Mutating a minibinder against a DNA-binding protein

The target is a DNA-binding protein, or possibly one domain of it: MNNLMTTKQVADFCGVSVSTVLRWNSVNRRTGQKYRPDFPDPDIKSCPNKWASRKIYKFAGVIEECEAAQI

The starting minibinder is: ELEIIVELYAKYNRKLRRLVMSTRGLPSRRQLRRFASQLVRERMRDLRAAGIEASPRFQRSARRFFYQIGLDAVREKAQ

Folding the sequences together gives this model.
């Protein structure tokens, strides 16, 4: 199973633009921190960046929800 | 079950974006909170219909995630 997501795949999953995902990954010059600190760093820094899908699902709270749904 | 839970996040993330884009002007923060709450309720109905036990302890985190997506959609619309 392919567990990597490109920037476009992350954007599609989250319902936002690619530009928004790029912004989440960007550093806010005022604070020195990412615009969205809870957004995970890419696992593969390339063109395009790639994230482990589990990290994206964890960012969205999906992992915890799935674990709670299991009996 | 993970696949269904993931698909239902993607479905409602897209619906939230559509709600923001279809609102006249820019939705207020109060409107975004209402959208997020509505979408959490709808998603929970879909989860139950798929036979997945919907835990109320995740409603707050799901609402927060949808609300954040809404804020990003508003910022995109304003540009």
């Amino acid at each position: 199973m392919n567990n990597l997501m490109t920037t476009k795949q992350v954007a599609d999953f989250c319902g936002v633009s690619v530009s928004t995902v790029l912004r989440w990954n960007s550093v806010n010059r005022r604070t020195g921190q990412k615009y969205r600190p809870d957004f995970p760093d890419p696992d593969i820094k390339s063109c395009p960046n790639k994230w482990a899908s589990r990290k994206i699902y964890k960012f969205a709270g999906v992992i915890e929800e799935c674990e709670a749904a299991q009996i | 079950e993970l696949e269904i839970i993931v698909e239902l996040y993607a479905k409602y993330n897209r619906k939230l974006r559509r709600l923001v884009m279809s609102t006249r002007g820019l939705p207020s923060r109060r409107q975004l909170r209402r959208f997020a709450s509505q979408l959490v309720r709808e998603r929970m109905r879909d989860l139950r219909a798929a036979g997945i036990e919907a835990s109320p302890r995740f409603q707050r985190s799901a609402r927060r995630f949808f609300y954040q997506i809404g804020l990003d959609a508003v910022r995109e619309k304003a540009q």

All structures and effects here come from comparing computer predictions, and none is measured.

Mutant 1. Which direction does the affinity for the target move with p.Ala10Ile? Prediction: sharply downward. Ala10, in the binder's first helix, rests against the target's Phe13. With isoleucine there, the binder cannot be placed reliably, so there are no new contacts to read. A side chain that branches close to the backbone may be too bulky for this spot. The starting design remains the incumbent, meaning the best so far and the basis for the next mutant.

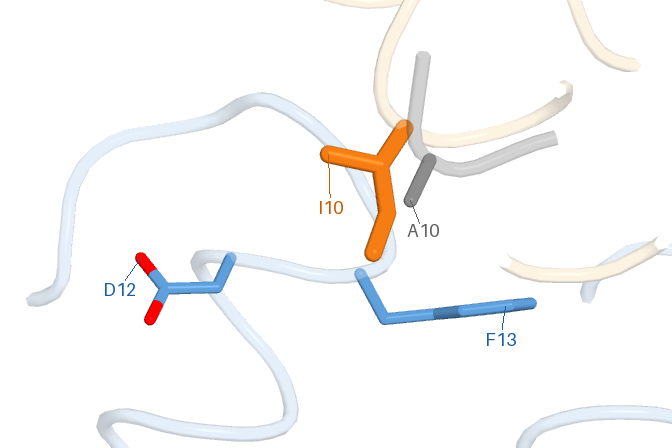
The p.Ala10Ile site, with the old side chain in gray, the new one in orange, and target residues Asp12 and Phe13 in blue. Dashes in these pictures mark polar contacts in a single prediction; the text goes by what most predictions agree on, which may be fewer bonds.

Mutant 2. How does p.Ala10Pro alter the way the binder recognises the target? Prediction: recognition worsens greatly. The alanine touching target Phe13 is again replaced, and no trustworthy arrangement of the complex emerges. Proline lacks the backbone hydrogen that helices use for hydrogen bonding, and it may cause a distortion that this particular design cannot absorb. The mutation is dropped.

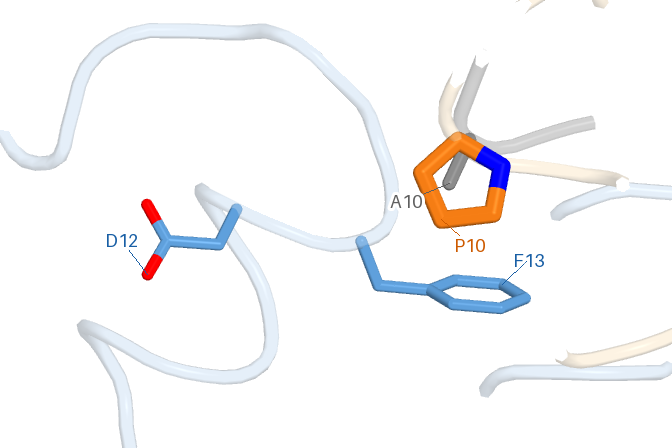
The p.Ala10Pro mutation beside target residues Asp12 and Phe13.

Mutant 3. Can you tell me whether p.Ala10Met improves or worsens binding to the target? Prediction: it worsens it, though less severely than isoleucine or proline. The binder's placement is too uncertain to show what replaces alanine's contact with target Phe13. Methionine is large but flexible, which may make it less awkward than isoleucine in a tight space. Ala10 stays.

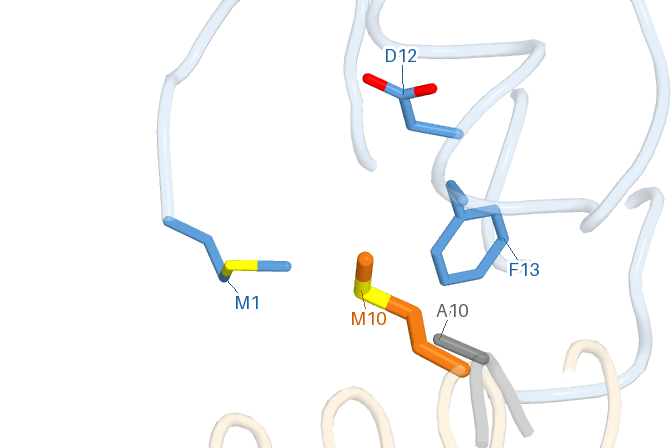
The p.Ala10Met mutation with target residues Met1, Asp12 and Phe13.

Mutant 4. Is the p.Val6Ser variant better, worse, or the same as the incumbent for binding the target? Prediction: worse. Val6, a helical turn from Ala10 in the binder, lies against the target's Phe13 and Tyr57. The serine version yields no dependable model of the complex. A small polar side chain is probably a poor substitute for a hydrophobic one beside these aromatic rings, and valine is retained.

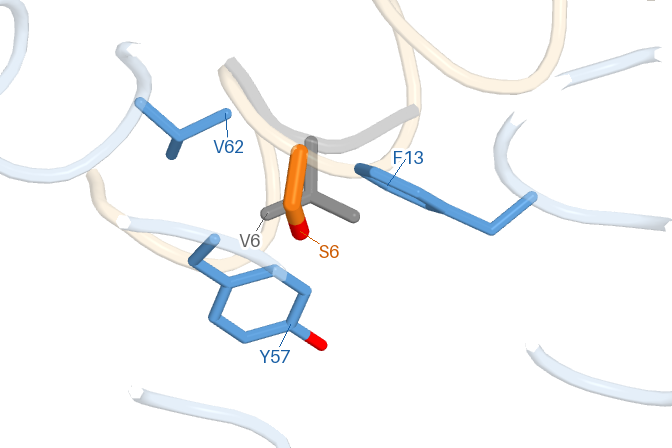
The p.Val6Ser mutation with target residues Phe13, Tyr57 and Val62.

Mutant 5. Which way does the affinity move with p.Phe58Ala? Prediction: downward. From a binder loop, Phe58 spreads across the target's Glu64, Glu65 and Ala68, while alanine reaches only Glu65. Even glutamates have nonpolar carbons that a broad ring can cover, and losing that coverage is the likely cost. A new salt bridge between binder Arg57 and target Glu64 does not make up the difference, so the incumbent stands.

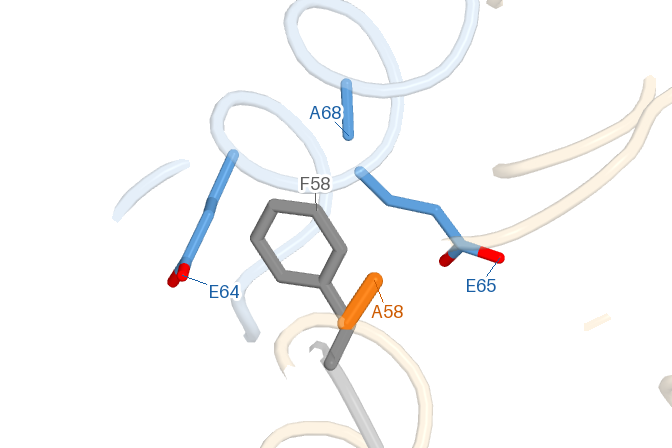
The p.Phe58Ala mutation with target residues Glu64, Glu65 and Ala68.

Mutant 6. How does p.Arg17Ile alter recognition of the target? Prediction: recognition becomes far worse. Arg17, in the binder's first helix, only grazes the target loop of Gly15, Val16 and Ser17, yet the mutant has no reliable bound position. Such light contacts do not explain so large a loss, although a long polar side chain may suit the loop's backbone better than a branched hydrophobic one. Arginine is kept.

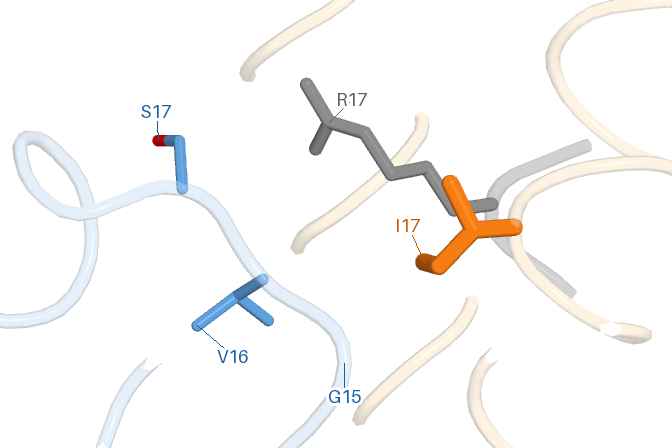
The p.Arg17Ile mutation with target residues Gly15, Val16 and Ser17.

Mutant 7. Does p.Phe65Val improve or worsen binding to the target? Prediction: it worsens it greatly. Phe65, in the binder's third helix, nestles against the target's Phe59 and Ala60. With valine, it is unclear how the proteins would meet. Valine is hydrophobic too, so the result suggests that this patch calls for the reach or flat face of a ring. The starting design is still the incumbent.

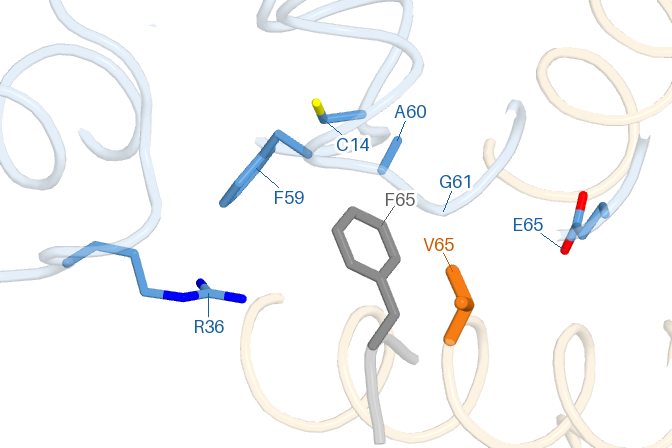
The p.Phe65Val mutation among target residues including Phe59, Ala60 and Gly61.

Mutant 8. Is the p.Ala73Leu variant better, worse, or the same as the incumbent for binding? Prediction: better. Ala73, in the binder's third helix, has no consistent contact with the target, whereas leucine reaches target Val16. Binder Arg17 also gains a hydrogen bond to the backbone of target Gly15. In exchange, the binder's Val6 and Gln68 ease away from target Phe13 and Arg36 respectively, and its Tyr9 loses a hydrogen bond to the backbone of target Ala60. The new hydrophobic and polar contacts with the target loop seem to outweigh those losses. This mutant becomes the incumbent.

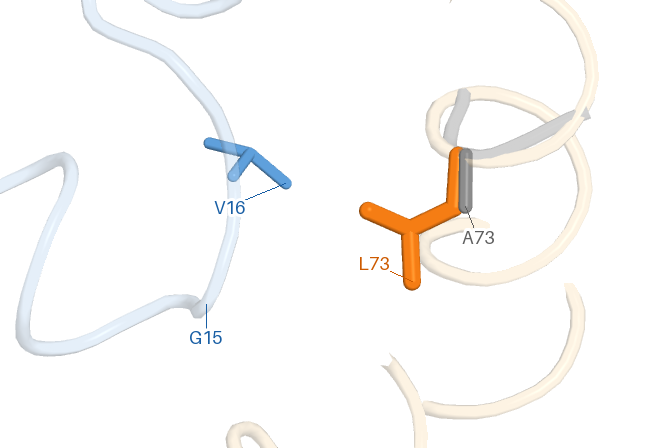
The p.Ala73Leu mutation with target residues Gly15 and Val16.

Mutant 9. Which direction does the affinity move with p.Glu1Ser? Prediction: upward. At the binder's N-terminus, Glu1 just brushes the target's Ala69, and serine sits equally lightly by target Cys66 and Gln70. Further along, binder Val6 regains its contact with target Phe13. That may contribute, as may removing a negative charge near an acidic stretch of the target, but serine's own contacts explain little. The mutation is carried forward with p.Ala73Leu.

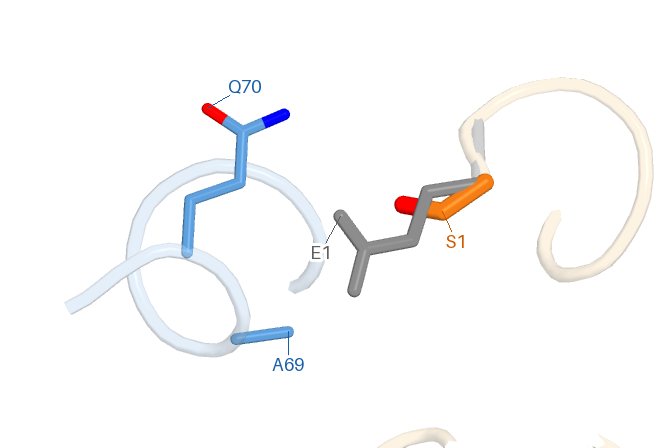
The p.Glu1Ser mutation with target residues Ala69 and Gln70.

Mutant 10. How does p.Gln68Phe alter the way the binder recognises the target? Prediction: recognition is essentially unchanged. In the incumbent's third helix, Gln68 only skims the target's Arg36, and phenylalanine does likewise. An aromatic ring can stack favorably on arginine, but this one apparently engages too little to benefit. Glutamine stays.

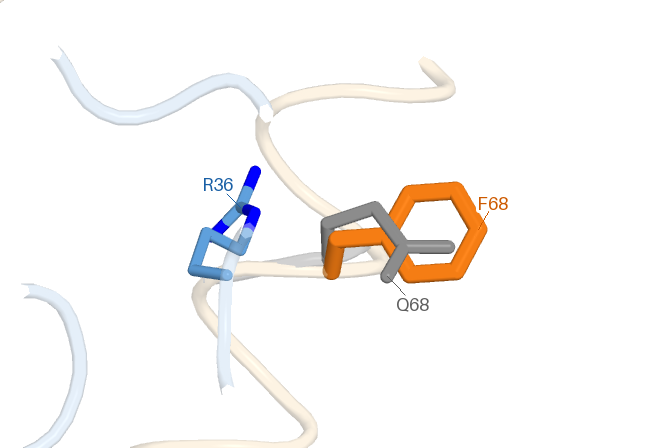
The p.Gln68Phe mutation beside target residue Arg36.

Mutant 11. Can you tell me whether p.Asp72Glu improves or worsens binding? Prediction: neither; it looks neutral. Asp72, in the binder's third helix, lies against target Thr20 and Trp24, with a hydrogen bond to that tryptophan and a salt bridge to target Arg36. Glutamate, one carbon longer, keeps the packing but loses the polar links. They may add little net benefit, perhaps because water competes for the same groups. The incumbent keeps aspartate.

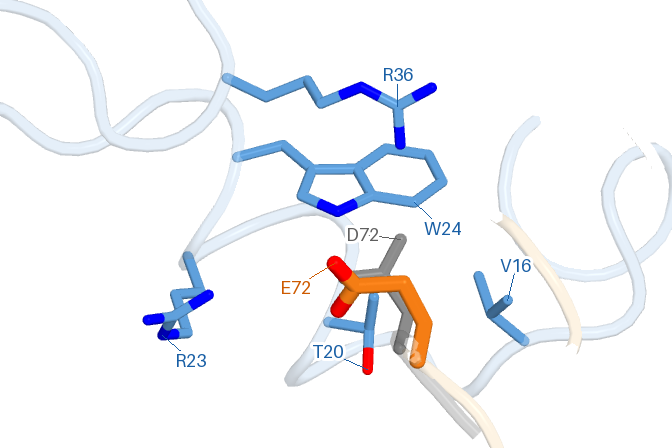
The p.Asp72Glu mutation among target residues including Thr20, Trp24 and Arg36.

Mutant 12. Is p.Ala10Pro, now made alongside the binder's Ser1 and Leu73, better, worse, or the same as the incumbent for binding? Prediction: about the same. Proline touches target Phe13 as alanine does. Nearby, binder Ile5 loses contact with target Glu65, binder Tyr9 loses its hydrogen bond to that glutamate, and binder Val6 parts from target Phe13. The contrast with mutant 2 suggests that the incumbent can absorb a disturbance that the starting design cannot, so a mutation's effect depends on its background. With nothing gained, Ala10 remains.

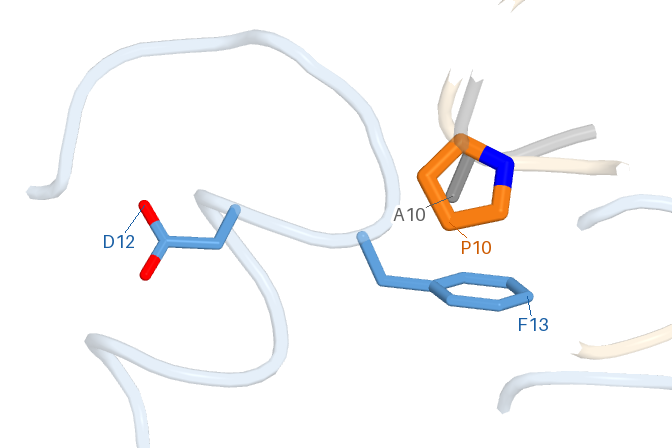
The p.Ala10Pro mutation with target residues Asp12 and Phe13.

Mutant 13. Which way does the affinity for the target move with p.Phe58Tyr? Prediction: nowhere; it stays about level. Tyrosine in this binder loop covers the target's Glu64, Glu65 and Ala68, just as phenylalanine does. Taken with the alanine result, this suggests that the ring does the useful work and the added hydroxyl is merely tolerated. The incumbent is unchanged.

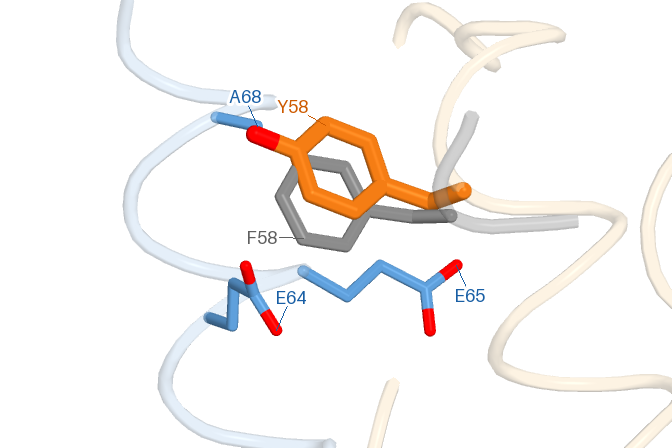
The p.Phe58Tyr mutation with target residues Glu64, Glu65 and Ala68.

Mutant 14. How does p.Leu47Met alter recognition of the target? Prediction: recognition improves. From the binder's second helix, Leu47 scarcely reaches the target's Glu65, while the longer, unbranched methionine settles against it. Binder Tyr9 also gains close contact with target Gly61 and Glu65. The salt bridge from binder Arg43 to target Glu65 disappears, and binder Ile5 and Ile69 lose contact with target Val62 and Val16 respectively. A closer fit around the glutamate appears to be worth more than what is given up. The mutation joins the incumbent.

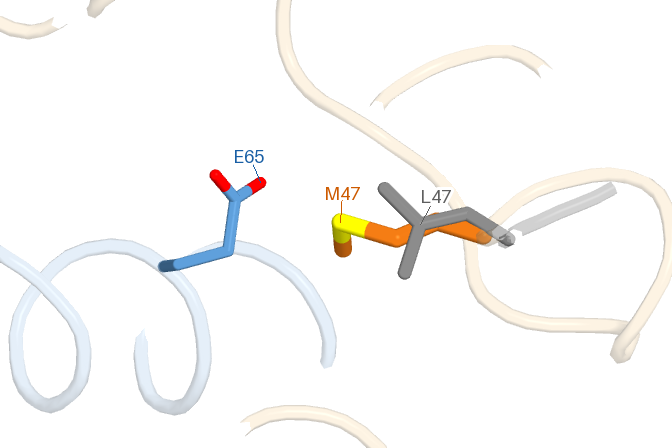
The p.Leu47Met mutation beside target residue Glu65.

Mutant 15. Does p.Met47Val improve or worsen binding to the target? Prediction: it worsens it. Valine makes only glancing contact with target Glu65 where methionine sits snugly, and binder Tyr9 loses its packing against target Gly61 and Glu65. The binder's Arg43 salt bridge returns, as do the Ile5 and Ile69 contacts lost in mutant 14, but they do not compensate. Valine is probably too short, and methionine stays.

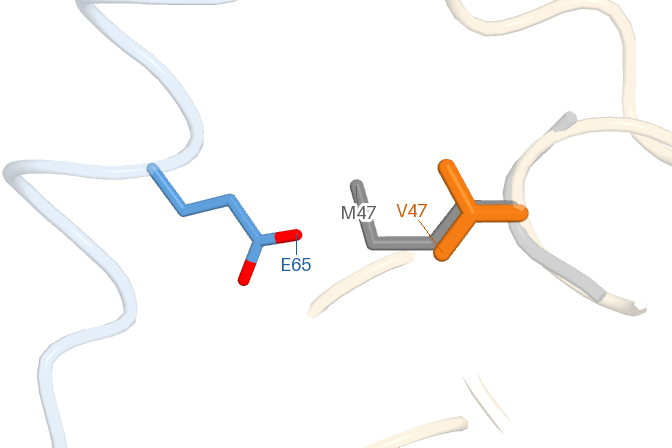
The p.Met47Val mutation beside target residue Glu65.

Mutant 16. Is the p.Val6Leu variant better, worse, or the same as the incumbent for binding the target? Prediction: about the same. Binder Val6 now touches the target's Met1, Phe13 and Tyr57. Leucine keeps the aromatic partners and trades Met1 for target Val62. Given the loss with serine, hydrophobic character seems to matter more here than exact shape. Valine is retained.

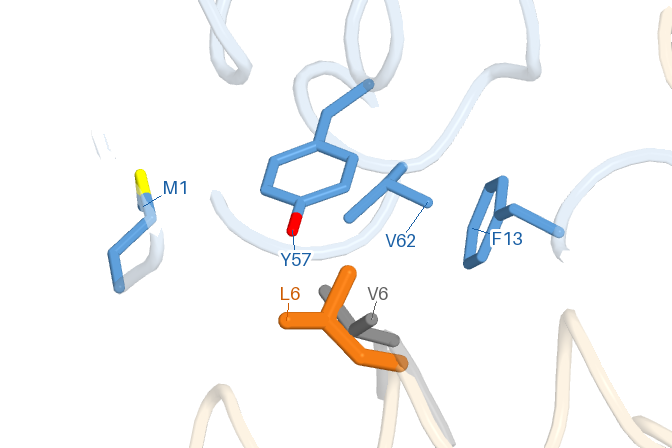
The p.Val6Leu mutation with target residues Met1, Phe13, Tyr57 and Val62.

Mutant 17. Which direction does the affinity move with p.Met47Ile? Prediction: downward. Unlike methionine, isoleucine hardly meets target Glu65. Binder Tyr9 loses its packing against target Gly61 and Glu65, and its hydrogen bond shifts from that glutamate to the backbone of target Ala60. Binder Ile5 regains target Val62, and binder Arg43 pairs with target Glu65 again. Leucine, valine and isoleucine all trail methionine here, which points to reach and flexibility as the useful properties. The incumbent holds.

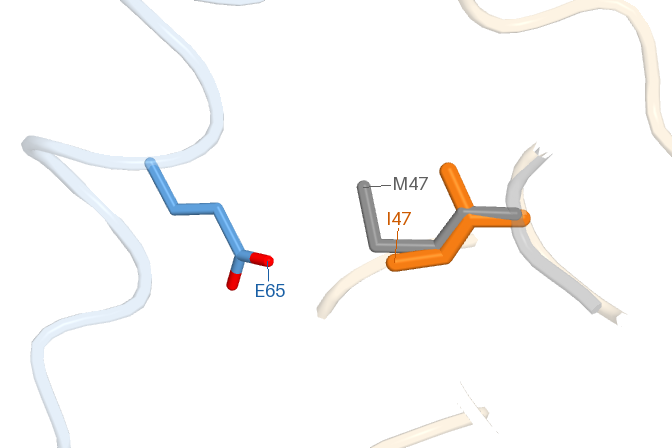
The p.Met47Ile mutation beside target residue Glu65.

The best design overall is mutant 14, which carries p.Glu1Ser, p.Leu47Met and p.Ala73Leu. Its interface is modelled with confidence, and it is predicted to bind far better than the starting design.

Its sequence is: SLEIIVELYAKYNRKLRRLVMSTRGLPSRRQLRRFASQLVRERMRDMRAAGIEASPRFQRSARRFFYQIGLDLVREKAQ

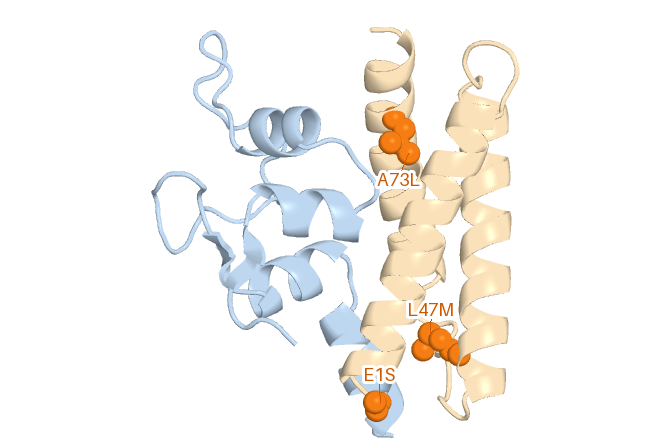
The whole final complex, with the target in pale blue, the binder in pale orange, and the side chains that differ from the start as orange spheres.

So what does this target want from a binder? Along the binder's first helix, the predictions favor a close hydrophobic fit around target Phe13, supplied by valine or leucine at position 6, Tyr9 and a small Ala10. Binder Asn13 and Arg17 add hydrogen bonds to the target's backbone, and serine is preferred to glutamate at position 1. Against the target helix bearing Glu64 and Glu65, they favor a long, flexible methionine at binder position 47 and an aromatic ring at 58.

On the binder's third helix, the favored arrangement puts Phe65 against target Phe59 and Ala60, and Leu73 against target Val16, with either acidic residue at binder position 72. Binder Ile69 rests on target Trp24, and binder Glu76 hydrogen bonds to target Ser17 and Thr20, although no mutant tests those positions.

The predictions argue against bulk at binder position 10, where proline is also a risk that depends on the background. They also disfavor serine at 6, isoleucine at 17, shorter branched side chains at 47, and small replacements for the rings at 58 and 65. Across this series, they tend to reward side chains that reach and fit the target's surface more than the preservation of any one salt bridge.